# Reshaping a helical minibinder against the Glomeromycetes protein 3799_t:CDS:1

The target is 3799_t:CDS:1, a protein from Glomeromycetes fungi, and the sequence used may be a single domain of it. The site is a largely hydrophobic surface of β-strands and flanking loops.

Target sequence: MNDQISDSNSKPFPVTTRQSARVINGDHTEVLVLGFIDKILVIISQYGSIGSLIYATLEKSPAPLALSPTTASTPLLGIYPTLYQLYVNEIAQLIRNENQGEQRGVVVGLALKERAENEGTLGNTEVFENAMEMIKECKVW

Starting binder, 75 residues in four helices: MSRRFRRRVRARVRELRRRSEEEQAELLDRMAGGFSEYRRALRERYRGDPEFVRRLERLVREALLTAAAAELERR

Every structure and binding outcome here comes from computation, not experiment. Each variant is built on, and compared with, the best design so far, called the template.

## M31E and R45I

The variant with M31E and R45I ranks far lower, and no reliable binding mode emerges. In the template, binder Met31 in helix 2 hydrogen-bonds through its backbone to target Lys39, while Arg45 in helix 3 lies against target Phe13. Glutamate keeps that backbone, so any harm at position 31 presumably comes indirectly from the side chain.

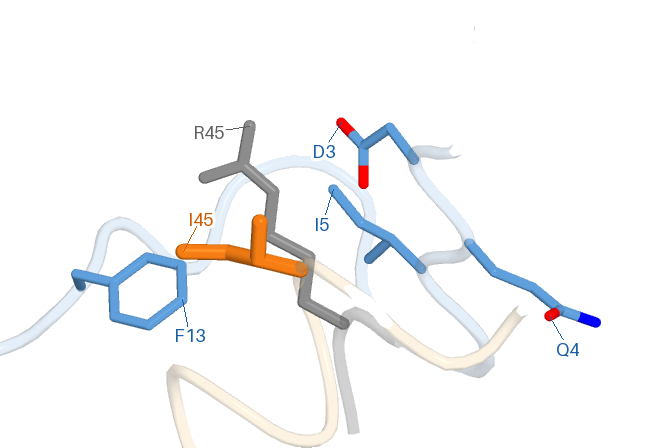
R45I laid onto the template's pose near target Asp3, Gln4, Ile5 and Phe13, with the old side chain gray, the new one orange and target residues blue. Each close-up shows one of several predicted models, with close polar atoms joined by dashes; some don't hold up in repeat predictions, and the text doesn't count them.

## R47L and A70L

Combining R47L with A70L is predicted to be strongly deleterious. Binder loop position 47 has no steady target contact either way. In helix 4, Ala70 touches target Leu76, and leucine also reaches Tyr55 and Thr74. However, binder Phe5 loses Thr74 and Glu71 stops resting on Tyr55, suggesting that the added bulk displaces its neighbours.

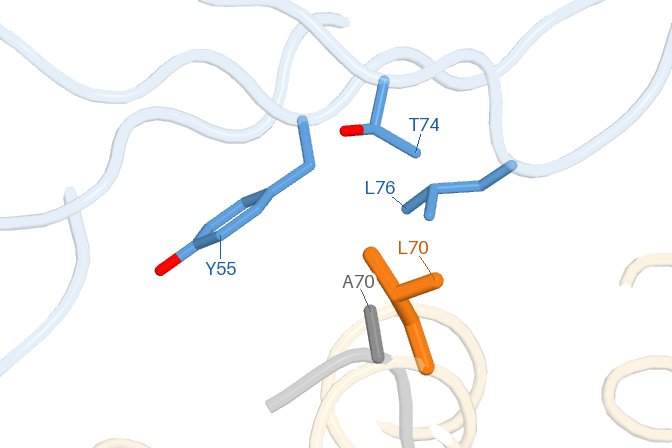
A70L with target Tyr55, Thr74 and Leu76.

## A32F and T66P

With A32F and T66P, the design is far inferior by the score and cannot be placed with confidence. Binder Ala32, in helix 2, forms backbone hydrogen bonds with target Ile37 and Asp38, where a ring may not fit. Thr66 meets target Leu53 and Leu76 from within helix 4, which proline would probably distort. Either change could be responsible.

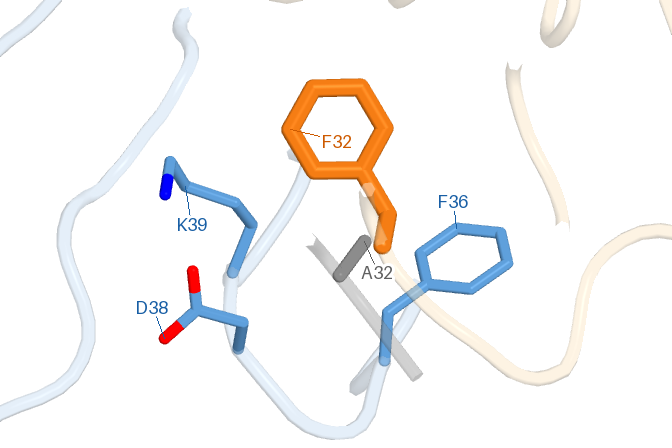
A32F beside target Phe36, Asp38 and Lys39.

## E44R and E71Q

E44R plus E71Q is predicted to bind worse. Binder Glu44 in helix 3 only grazes target Lys11, and arginine finds no steady partner. Glu71 in helix 4 forms a salt bridge with target Lys39 and both hydrogen-bonds to and leans on Tyr55. Glutamine retains only a hydrogen bond to Lys39, so losing the charge and the tyrosine contacts is the likelier cause.

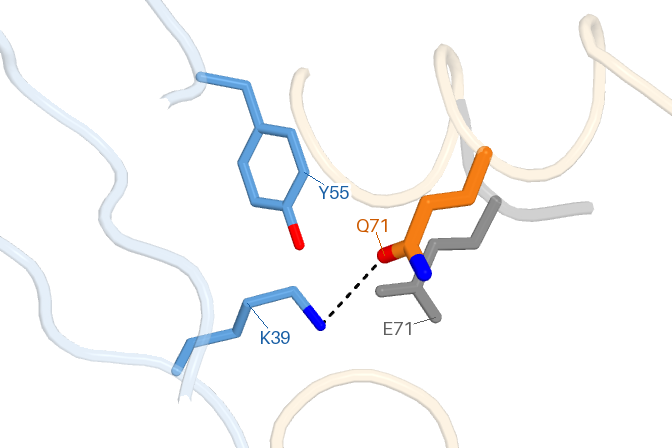
E71Q with target Lys39 and Tyr55.

## M31F and L64A

The pair M31F and L64A is predicted to destabilize the complex severely, leaving the binding mode uncertain. Binder Leu64 in helix 4 covers target Phe36 and Lys39, which alanine is probably too short to do. A rigid ring at position 31 might also disturb the backbone bond to Lys39.

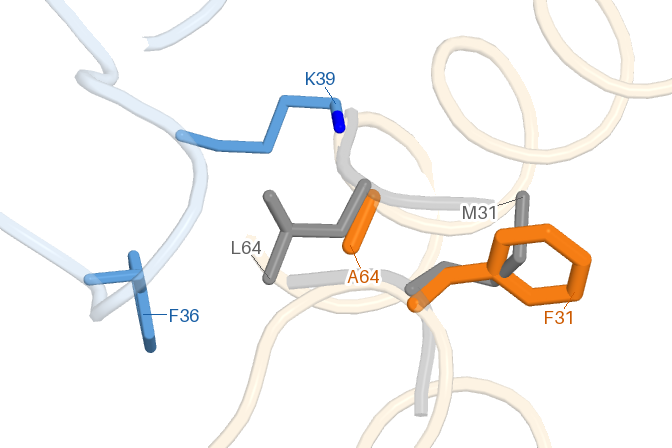
M31F and L64A laid onto the template's pose, with target Phe36 and Lys39.

## F35R and L56Y

F35R with L56Y ranks much lower and yields no trustworthy placement. Binder Phe35 in helix 3 sits against target Phe36, so arginine replaces an aromatic contact with a charge. Leu56 in helix 4 only brushes target Leu32, and tyrosine may be too rigid for that space.

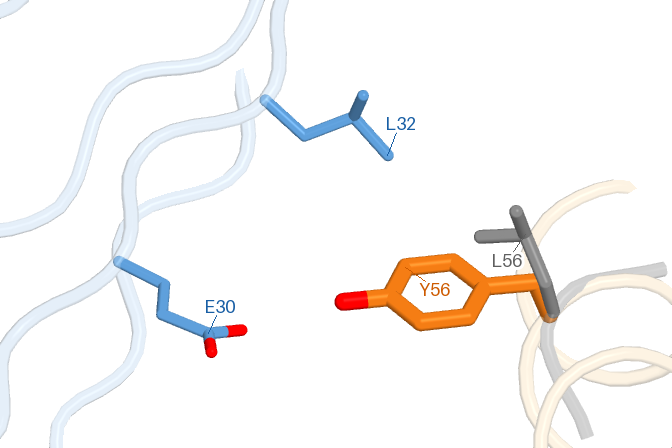
L56Y laid onto the template's pose, near target Glu30 and Leu32.

## M31I and G34F

The variant carrying M31I and G34F is predicted to bind far worse, with no well-defined docking. Binder Gly34, in the loop after helix 2, makes glancing contact with target Val15, Phe36 and Ile37. Phenylalanine may crowd this turn, and β-branched isoleucine suits a helix less well than methionine. Every replacement of Met31 has come with a second change, so its own role stays unresolved.

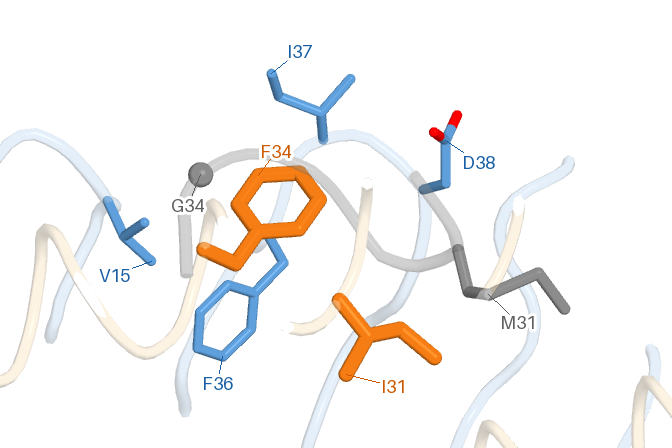
G34F and M31I laid onto the template's pose, with target Val15, Phe36, Ile37 and Asp38.

## A41V and L42I

Together, A41V and L42I are markedly inferior by the score. In helix 3, binder Ala41 contacts target Phe13 and Pro14, and Leu42 skims Phe13. Neither replacement holds a steady contact, perhaps because adjacent β-branched residues unsettle the helix. Binder Tyr46 gains a hydrogen bond to target Gln19, but Glu71 no longer rests on Tyr55.

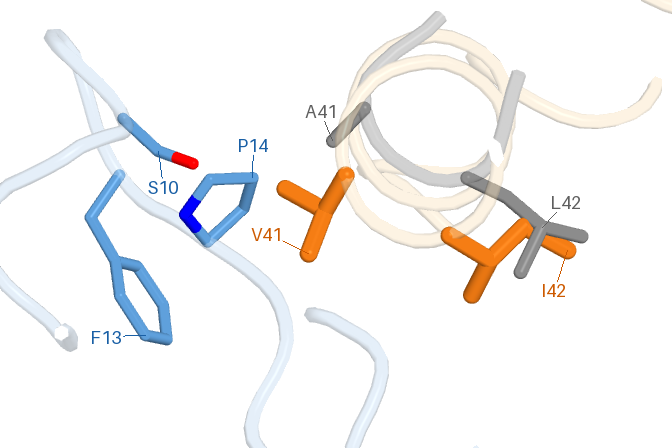
A41V and L42I near target Ser10, Phe13 and Pro14.

## A32G and L64M

A32G and L64M are predicted to be highly deleterious as a pair, and the model settles on no convincing arrangement. Glycine removes the methyl that binder Ala32 sets against target Lys39 and may loosen the backbone that bonds to Ile37 and Asp38. Methionine keeps position 64 hydrophobic but may fit Phe36 less snugly than leucine.

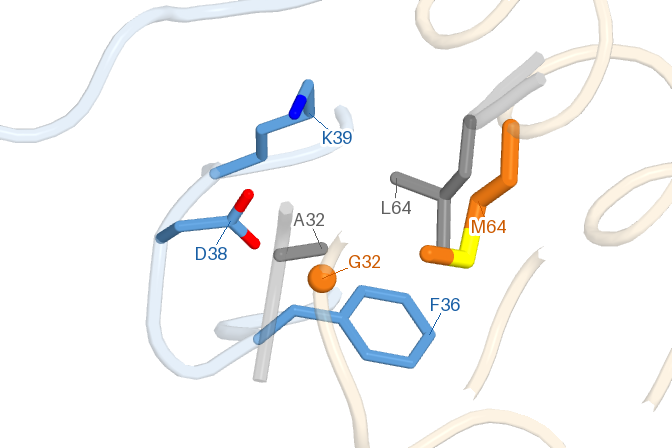
A32G and L64M with target Phe36, Asp38 and Lys39.

## L56F and L59Y

Introducing L56F and L59Y into helix 4 gives a variant that ranks far lower. Binder Phe56 lies against target Glu30 and Leu32. Leu59 contacted target Ile43 and Ile50, whereas tyrosine leaves Ile43, keeps Ile50 and hydrogen-bonds to the backbone of Tyr47, Gly48 and Ser49. Binder Tyr46 also bonds to Gln19.

Elsewhere, binder Met31 loses its bond to Lys39, Ala41 leaves Phe13, and Glu71 stops leaning on Tyr55. The rings seem to buy local contacts by shifting the whole binder.

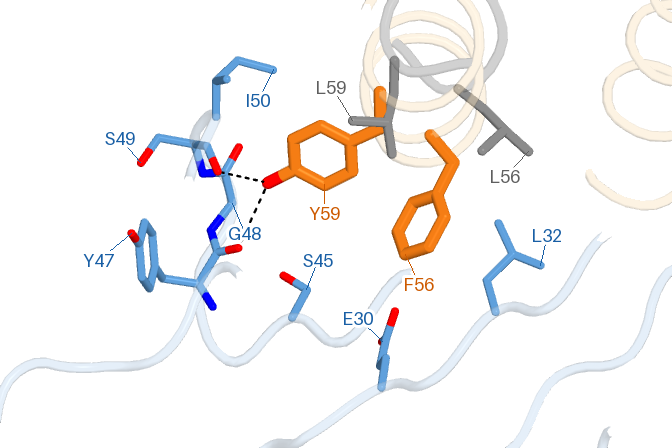
L59Y and L56F with target Glu30, Leu32, Ser45, Tyr47, Gly48, Ser49 and Ile50.

## A41W and L59M

A41W with L59M is predicted to stabilize the complex and becomes the template. Binder Trp41 keeps target Phe13 and exchanges Pro14 for Thr17, plausibly covering surface that neither alanine nor valine could span. Met59 keeps Ile50 and trades Ile43 for Ser49, and its flexible chain may adapt more easily than tyrosine. Neither change is tested alone, so the credit cannot be divided.

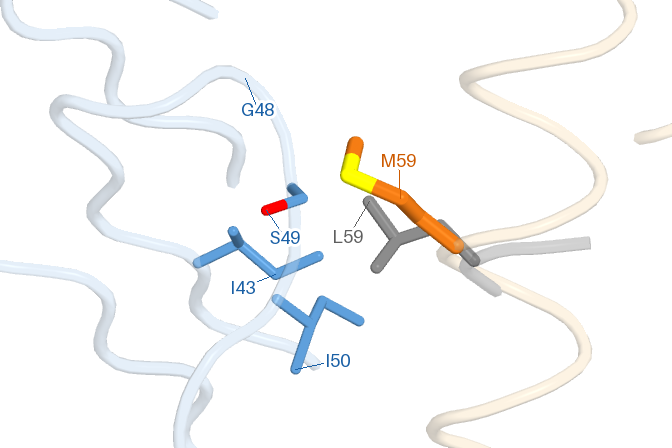
L59M with target Ile43, Gly48, Ser49 and Ile50.

## Y38V and V60A

Y38V and V60A together are predicted to bind much worse, and the placement becomes unreliable. Binder Tyr38 in helix 3 covers target Val15, Leu34 and Phe36, while Val60 in helix 4 meets Leu34, Phe36 and Leu41. Shrinking both probably hollows out the hydrophobic centre of the interface.

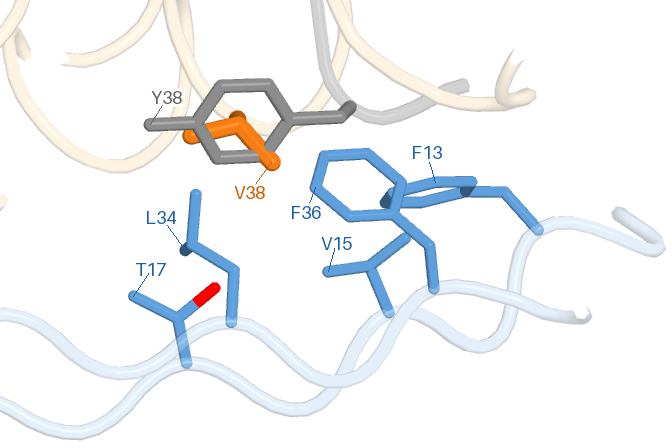
Y38V with target Phe13, Val15, Thr17, Leu34 and Phe36.

## R10A and R74A

The variant with R10A and R74A is superior by the score, and both changes are carried forward. Binder Arg10 in helix 1 had only a fleeting contact with target Leu77, and Arg74 in helix 4 hydrogen-bonded to target Thr74 in the template. Neither alanine makes a steady contact. Binder Ala32 gains target Phe36, while Met1 loses Thr74. These contacts do not readily explain the gain.

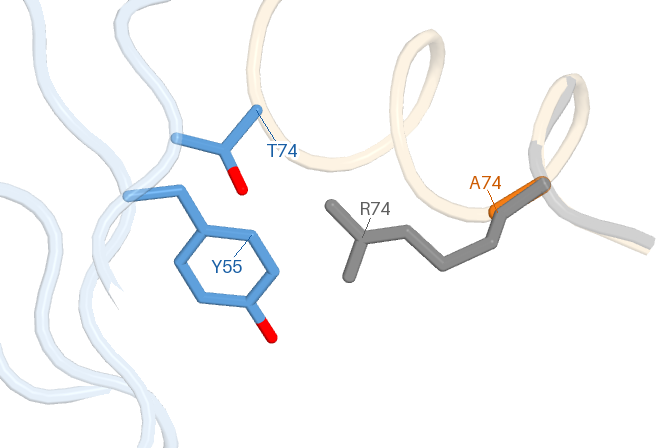
R74A near target Tyr55 and Thr74.

## G33F and E62I

Adding G33F and E62I is predicted to destabilize the complex greatly. Binder Gly33, in the loop after helix 2, makes a backbone hydrogen bond with target Ile37. Phenylalanine loses it and only brushes Phe36. In helix 4, Glu62 grazed target Leu53, and isoleucine instead contacts Ile50.

Binder Met31 also loses its bond to Lys39, Ala32 leaves Phe36, and Phe5 leaves Thr74. This pattern suggests that the turn needs a backbone shape that glycine adopts most easily.

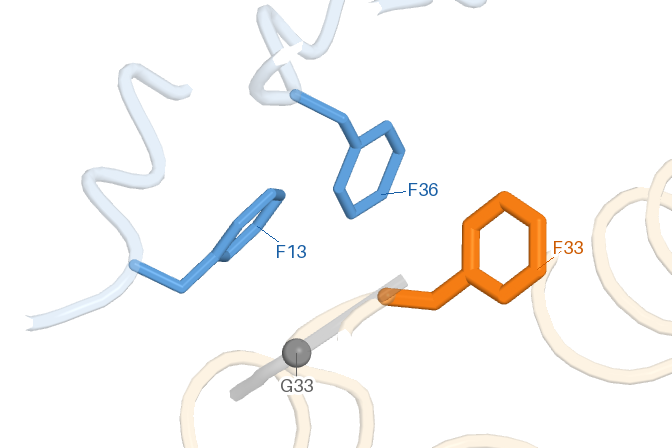
G33F near target Phe13 and Phe36, with the old binder laid onto the new pose.

## F35Y and L56R

F35Y with L56R is predicted to be beneficial and becomes the template. By now binder position 35 touches target Phe36 only lightly, with either ring. Arg56 firms up the contact with target Leu32 and hydrogen-bonds to Gln19. Unlike the aromatics tried here, arginine offers a flexible stem with a far-reaching polar tip. That makes it the likelier contributor, though it is not isolated.

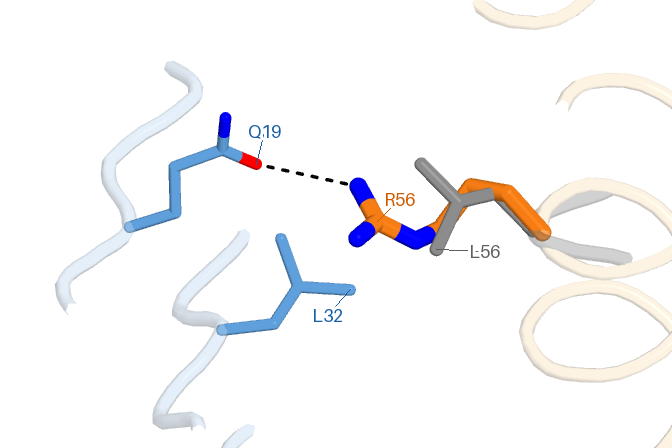
L56R with target Gln19 and Leu32.

## A10R and V13L

A10R plus V13L is predicted to be about neutral, so the template stays. Neither helix 1 position has a steady target contact before or after. Binder Tyr38 gains target Phe13, while Arg6 loses a hydrogen bond to the backbone of Gly78. Restoring Arg10 at no apparent cost hints that R74A drove the earlier gain, although V13L clouds the comparison.

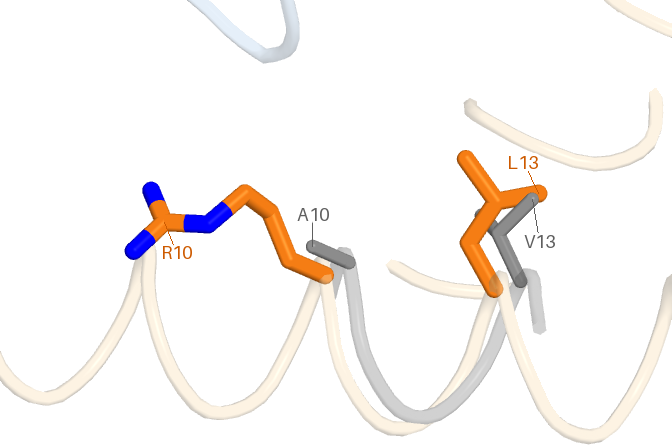
A10R and V13L, with no target residue close enough to be drawn.

## The resulting design

The best design carries R10A, F35Y, A41W, L56R, L59M and R74A. It ranks far higher than the start, and its interface is predicted with confidence.

Final sequence: MSRRFRRRVAARVRELRRRSEEEQAELLDRMAGGYSEYRRWLRERYRGDPEFVRRRERMVREALLTAAAAELEAR

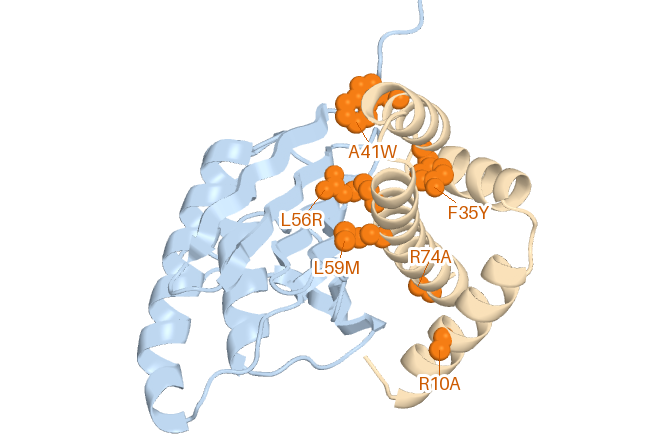
The whole final complex, with the target pale blue, the binder pale orange and side chains that differ from the start as orange spheres.

## What this target wants from a binder

Because the changes came in pairs, single-position preferences are inferences. The predictions favor a well-filled hydrophobic centre, with binder Tyr38, Val60 and Leu64 around target Phe36 and its neighbours. Small residues at 63, 67 and 70, along with Thr66, let helix 4 lie close to the sheet. Binder Met31, Ala32 and Gly33 supply backbone hydrogen bonds to the target's Ile37–Lys39 segment, and are best retained along with Gly34.

Around this centre, the predictions favor a large aromatic at binder position 41 for target Phe13 and Thr17, and a flexible hydrophobe at 59 for Ile50. They also favor arginine at 56 for Gln19 and Leu32, an aromatic at 35, and glutamate at 71 for Lys39 and Tyr55. Alanine suffices at 74.

They disfavor shrinking the central side chains, bulk in the 32–34 turn or at 70, rings at 56 and 59, proline within helix 4, and paired β-branched residues at 41 and 42. New contacts appear worthwhile only when the binder's existing anchors stay in place.